Designing a minibinder against a Bacilli RNA polymerase

The surface our binder covers on this RNA polymerase from Bacilli is made of several helices and the loops beside them, and it mixes hydrophobic side chains with polar and acidic ones. The binder has 65 residues and presents two helices to it. All structures and outcomes here come from computation, and none from measurement.

Target sequence: MKIAFKELRKTPFEVKASVKNLKKTYKIQLKLANLQEMFSEDVSDKVDQEVEKTEEEQLKEEIAKNQRNITKTEKAMEGLDSVTEYVVDMLKLKESEADKLEELSQEEVMAIAQRLNMRLMGMTEAEIEETLAESDDDEGLE

Starting binder: DRRRLFREIRRLRREYRRAMREYRRLAASSGPSSSSSPLLFVLLFEVAIYFFVRVAPALAAYRAQ

Predicted structure:
Amino acid sequence: MKIAFKELRKTPFEVKASVKNLKKTYKIQLKLANLQEMFSEDVSDKVDQEVEKTEEEQLKEEIAKNQRNITKTEKAMEGLDSVTEYVVDMLKLKESEADKLEELSQEEVMAIAQRLNMRLMGMTEAEIEETLAESDDDEGLE
Amino acid sequence: DRRRLFREIRRLRREYRRAMREYRRLAASSGPSSSSSPLLFVLLFEVAIYFFVRVAPALAAYRAQ
């Protein structure tokens, strides 16, 4: 299939919907699912005590919160690196194109990866564009 | 069925767009020198992977159609 990312180069990329490329797409889906599960577990461990906390307890909680935030940041960076590698590998980016990818925002990199995901799984560009359309009216039927 | 799966994917994209608007509002209010920049980085990643992960079963079923 052909897919265009003007932020990386003017001409479209050629990406085959091969078994190899589908496996890579499933692998990144699974990796991100594992990361999402880890992020959700941090929320589920919150236990509020009605009892007043000592200064020592407050400090311990603050240290633990800071450690969790550091861990989340490290995992998010690792996840973004994995997504970046997925894009480089799927599009077979040359060094200059990969450098441009590294200059993009996190939002832009994730958007590229998401569009690759949708196209490889069988959505057409027209269908993807239709998912971007917002209509207040289409929710009421079946 | 293909039409139901398409509507599910569109619903998830709508949720993602709402979450992204909230992220941008928070980022704008925090300013460029905010000490919460690592938290905004993580938040954006969480929003992006939420959509990526939630759409995957619908995409797999869509492909099978």

Every change is made to the binder, and each design is built on, and compared with, the best design so far.

If R13H is introduced, the predicted verdict for binding is improvement. Arg13, in the binder's first helix, lies against target Met118, Thr131 and Leu132 and hydrogen-bonds to Thr131. Histidine keeps only Leu132. Lost contacts hardly explain a gain, though a compact, mostly neutral ring may suit these hydrophobic neighbours better. We carry R13H forward.

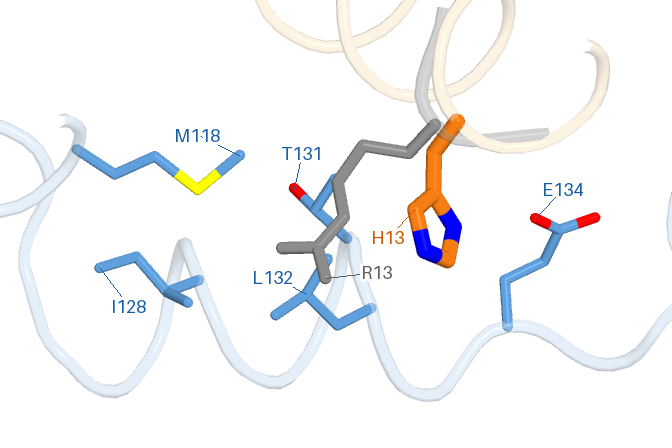
R13H beside target Met118, Thr131 and Leu132, with the old side chain gray, the new one orange and target residues blue. Throughout, dashed lines are the polar contacts of just the one model drawn; the discussion ignores those that don't recur across predictions.

We evaluate F45L, E46D and R63E together, and the predicted verdict is a large loss. In the second helix, Phe45 sits among target Leu35, Phe39, Ala76, Gly79 and Leu80, Glu46 touches Phe39, and Arg63 touches Leu22 and Met121. The new design cannot be placed reliably. Shrinking the ring may leave a hydrophobic gap, but any of the changes could be responsible.

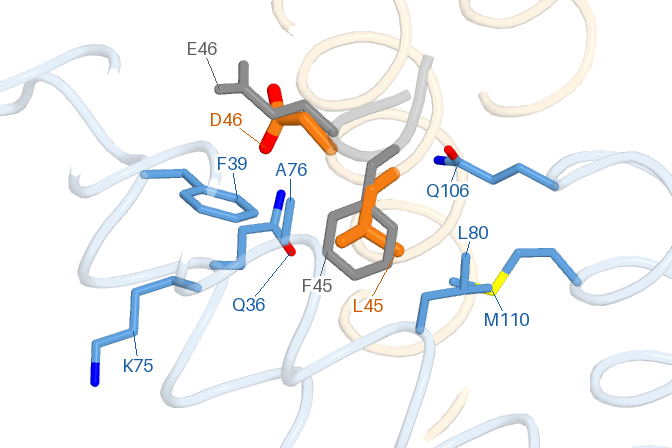
F45L and E46D near target Phe39, Ala76 and Leu80.

The R10M, F41S and V55Y variant, modelled with the target, is seemingly a weaker binder. Met10 and Tyr55 both add contacts, but Ser41 gives up the phenylalanine's packing against target Ala76, Met77 and Leu80, offering only a backbone hydrogen bond to Gln106. Uncovering that hydrophobic patch is one plausible cost.

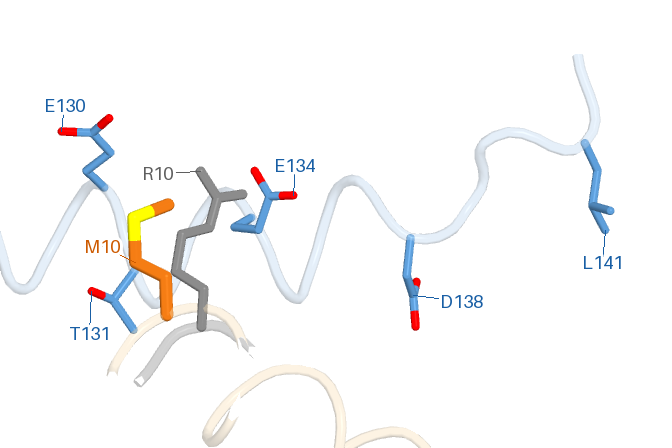
R10M near target Glu130, Thr131 and Glu134.

If L59I is introduced, we expect a large impairment of binding. Late in the second helix, Leu59 meets target Asn117, Met118, Met121 and Met123. Isoleucine, which branches closer to the backbone, loses Asn117, and binder Arg2 loses its salt bridge to target Glu127. These shifts seem small for such a drop.

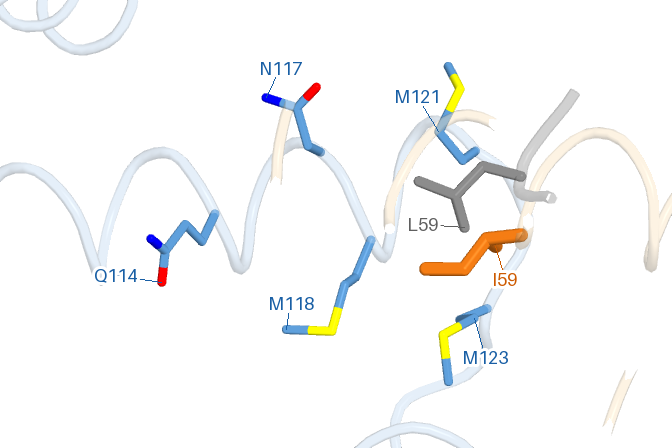
L59I near target Asn117, Met118, Met121 and Met123.

Taking F6L, P57R and L59I together, the predicted verdict is a large gain. Leu6 rests on target Glu127 and Thr131, where phenylalanine touched Met123, Glu127 and Glu130. Arg57 merely grazes target Ala33, and Ile59 holds Met121 and Met123. Since L59I alone fares badly, its effect evidently depends on context or is outweighed. Removing a proline may steady the second helix, but we cannot separate that from F6L. This becomes the best design so far.

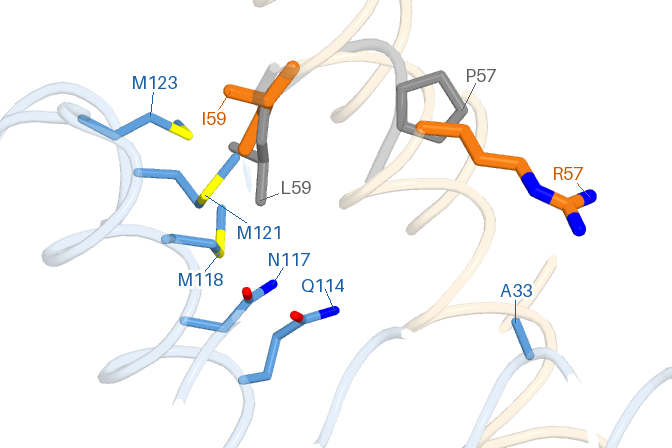
L59I and P57R near target Ala33, Met121 and Met123.

The L26A variant is modelled as no different in binding. Neither leucine nor alanine at this first-helix position makes lasting contact with the target, which probably explains the tolerance. We keep Leu26.

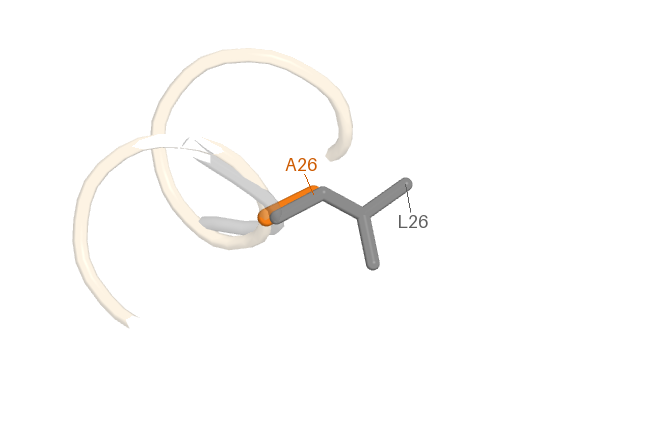
L26A, with no target residue close enough to draw.

If F52R is introduced, the predicted verdict is severe impairment. Phe52, midway along the second helix, nestles among target Gln29, Leu32, Met110, Ala113, Gln114 and Asn117. With arginine, no dependable complex emerges. The likely reason is that a flexible, charged side chain replaces a flat ring in a partly hydrophobic site with no acidic partner among those residues.

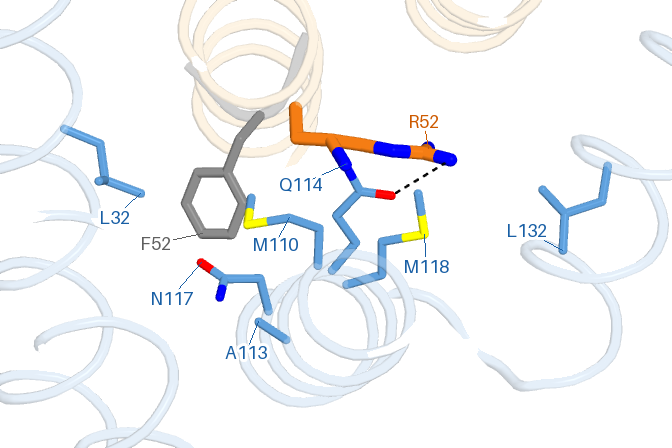
F52R near target Leu32, Met110, Ala113 and Gln114.

We evaluate R14H, and the predicted verdict is neutral. Arg14 has no persistent partner on the target, and histidine only brushes Asp138. The position appears peripheral, and the change is not kept.

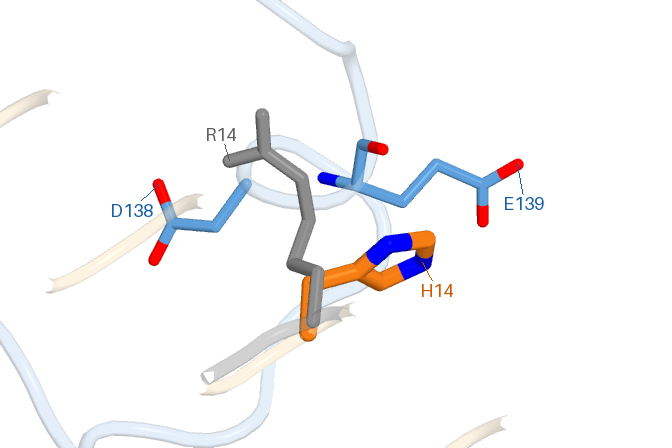
R14H near target Asp138 and Glu139.

The F41Y, F45H and F51H variant is seemingly a much weaker binder in the model. Tyr41 loses target Ala76 and Leu80. His45 gains hydrogen bonds to target Gln106 and the Ala76 backbone but leaves Leu35, Phe39 and Met110. His51 scarcely reaches target Gln114, where phenylalanine covered both it and Leu132. Taken together, polar rings seem poor substitutes for hydrophobic packing.

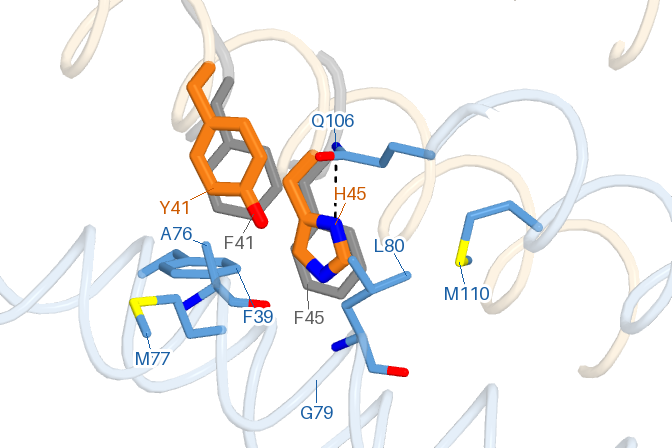
F45H and F41Y near target Phe39, Ala76, Leu80 and Gln106.

If I9L, F41W and V55A are introduced, binding is expected to suffer. Leu9 preserves the contacts with target Met123 and Thr131. Trp41, although larger than phenylalanine, no longer reaches target Leu80, and Ala55 has only a glancing contact with Gln114, on which valine rested. Either loss could matter.

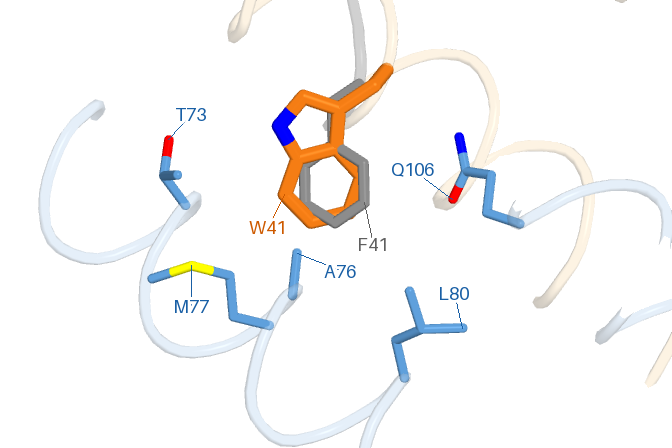
F41W near target Ala76, Met77, Leu80 and Gln106.

For F41L, L44D and A48V, the predicted verdict is a loss. Leu41 withdraws from target Ala76, Met77 and Leu80. Asp44 turns a faint contact with target Gln106 into a hydrogen bond, and Val48 stays on Met110. Hydrophobicity alone may be insufficient at binder position 41, though the other changes could contribute.

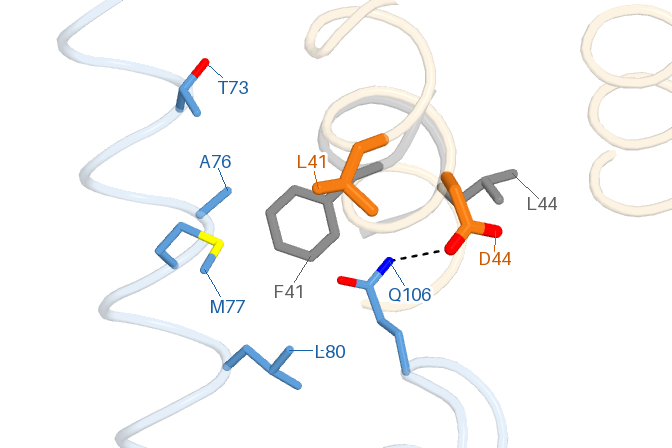
F41L and L44D near target Ala76, Met77, Leu80 and Gln106.

Modelled in the complex, the L6M, R10D and F51M variant appears to bind far more weakly. Met6 adds a contact with target Glu130, but Asp10 replaces the arginine's salt bridge to that glutamate with a like charge. Met51 loses target Leu132 and most of its hold on Gln114. Repulsion and poorer packing are both candidates.

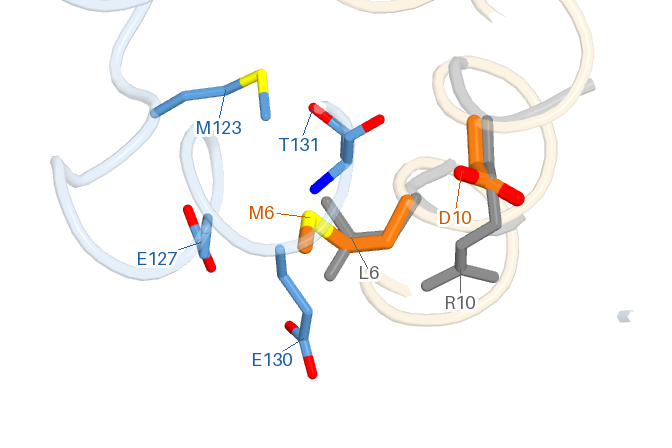
L6M and R10D near target Glu127, Glu130 and Thr131.

If R17H, R24K and F45W are introduced, the prediction is a large impairment. His17 trades packing on target Glu134 and a salt bridge to Asp136 for contact with Ser135, while Lys24 preserves the bridge to Glu107. Trp45 touches target Leu32 in place of Leu35. The lost charge pair, the bulkier ring or both may be at fault.

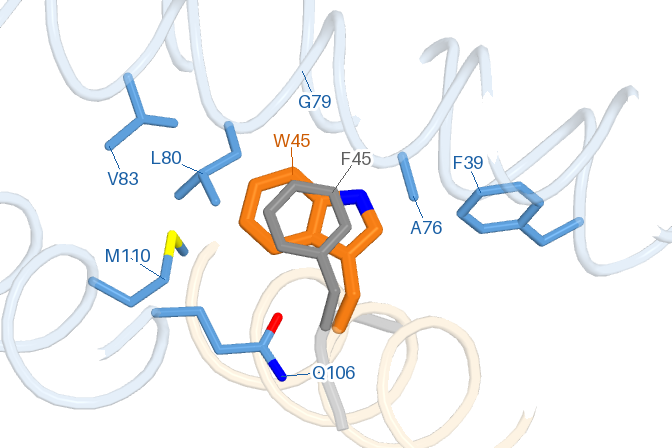
F45W near target Phe39, Ala76, Leu80 and Met110.

We evaluate I49F, and the predicted verdict is a large loss. Ile49, in the second helix, fits against target Leu32, Leu35, Gln36 and Phe39. Phenylalanine leaves Gln36 and reaches Gly79 and Met110, which binder Phe45 already touches. Binder Phe41 also loses target Leu80 and its hydrogen bond to Gln106. We infer crowding: the extra bulk seems to disturb neighbouring packing.

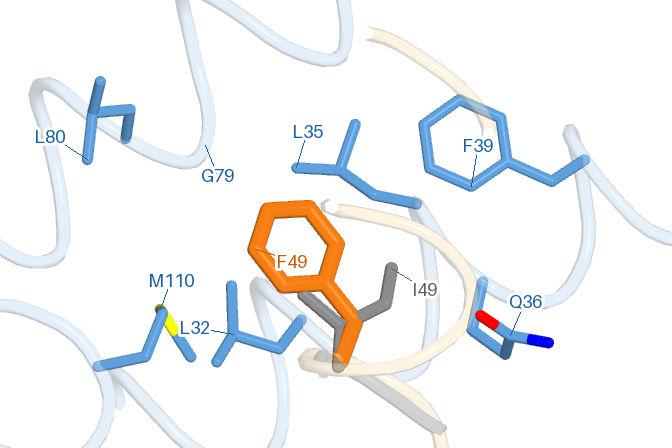
I49F near target Leu32, Leu35, Phe39 and Met110.

The V55Q variant is seemingly a weaker binder when modelled. Valine rests on target Gln114, whereas glutamine moves to Met118 and gains no hydrogen bond for its amide. Tyrosine and alanine here also appear in designs predicted to be weaker, so the site may prefer valine's compact, branched shape.

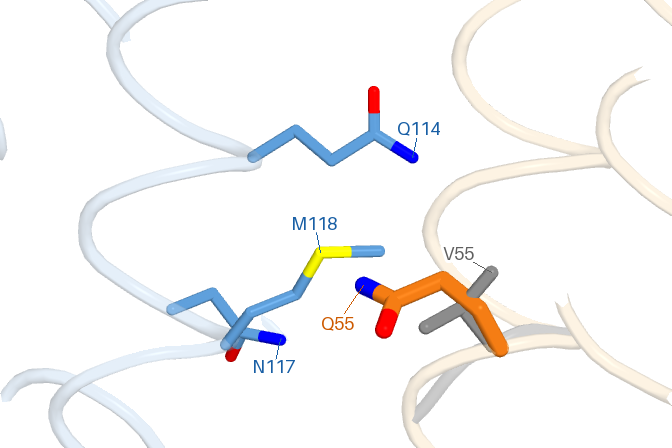
V55Q near target Gln114, Asn117 and Met118.

If R2Y, V42I and Y50R are introduced, the expected verdict is impairment. Tyr2 still hydrogen-bonds to target Glu127 but lacks the arginine's salt bridge and its bond to the Gly122 backbone. Ile42 stays on target Lys72 and Thr73, and Arg50 on Gln36. The missing charge pair is the most visible suspect, although it is not isolated.

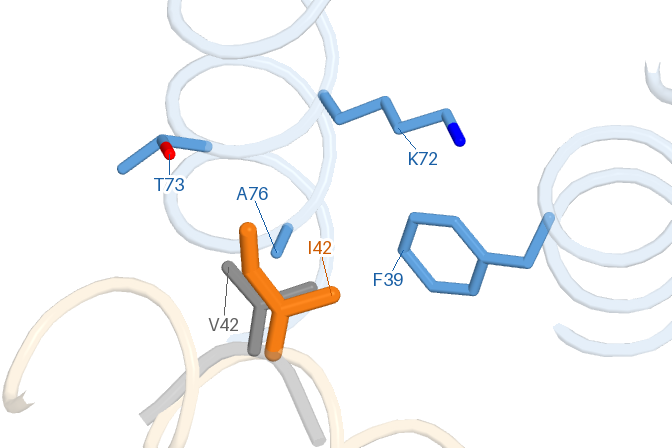
V42I near target Lys72 and Thr73.

For Y50A, the predicted verdict is neutral. Tyr50 leans on target Gln36, which alanine hardly reaches, so this contact apparently contributes little. The best design so far stands.

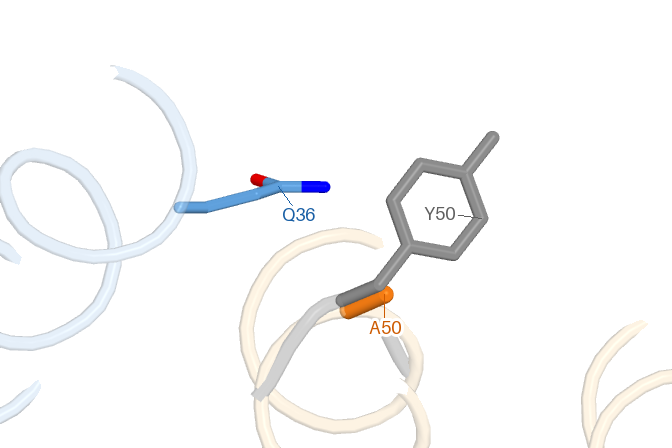
Y50A beside target Gln36.

The I9E, R10E and R14K variant is modelled as a far weaker binder. Ile9 covers target Met123 and Thr131, Arg10 pairs with Glu130, and Arg14 makes no stable contact. After the changes, the binder's placement is too uncertain to read. Adding glutamates beside an acidic stretch of the target plausibly causes repulsion and sacrifices hydrophobic contact.

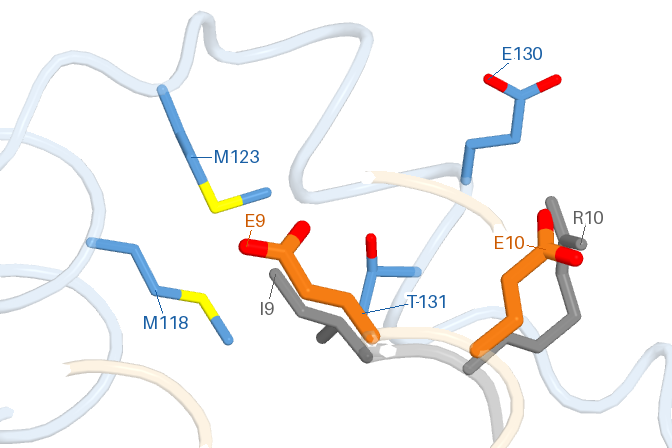
I9E and R10E near target Met123, Glu130 and Thr131.

The best design overall carries R13H, F6L, P57R and L59I. It is predicted to bind far better than the starting design, with a confidently modelled interface.

Final binder: DRRRLLREIRRLHREYRRAMREYRRLAASSGPSSSSSPLLFVLLFEVAIYFFVRVARAIAAYRAQ

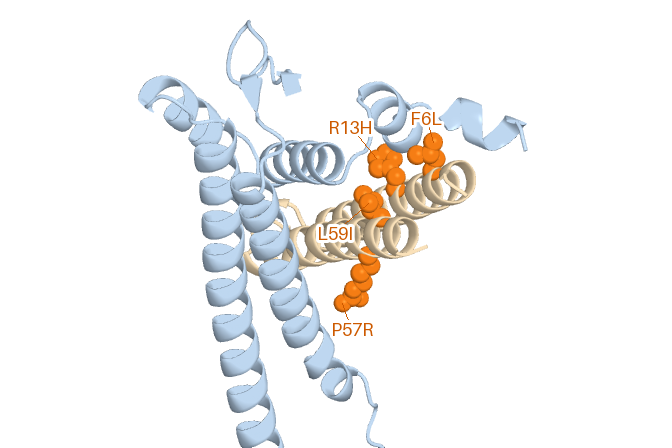
The final complex, with the target pale blue, the binder pale orange and side chains that differ from the start as orange spheres.

What does this target want? The predictions favor a closely fitted hydrophobic face on the binder's second helix. Single changes support an aromatic Phe52 against target Leu32 and Met110, an aliphatic Ile49 against Leu35 and Phe39, and a compact Val55 against Gln114. Combined changes suggest, less firmly, keeping binder Phe41, Phe45 and Phe51.

On the first helix, the predictions favor histidine over arginine at position 13. With less certainty, they favor a hydrophobic Ile9 and positive charges at binder positions 2, 10 and 17, facing target Glu127, Glu130 and Asp136. Binder Leu6, Arg57 and Ile59 are supported only as a set, while positions 14, 26 and 50 tolerate the single changes tried. The things to avoid appear to be charge or polarity in the hydrophobic face, extra bulk at binder position 49, and acidic side chains opposite the target's acidic stretch.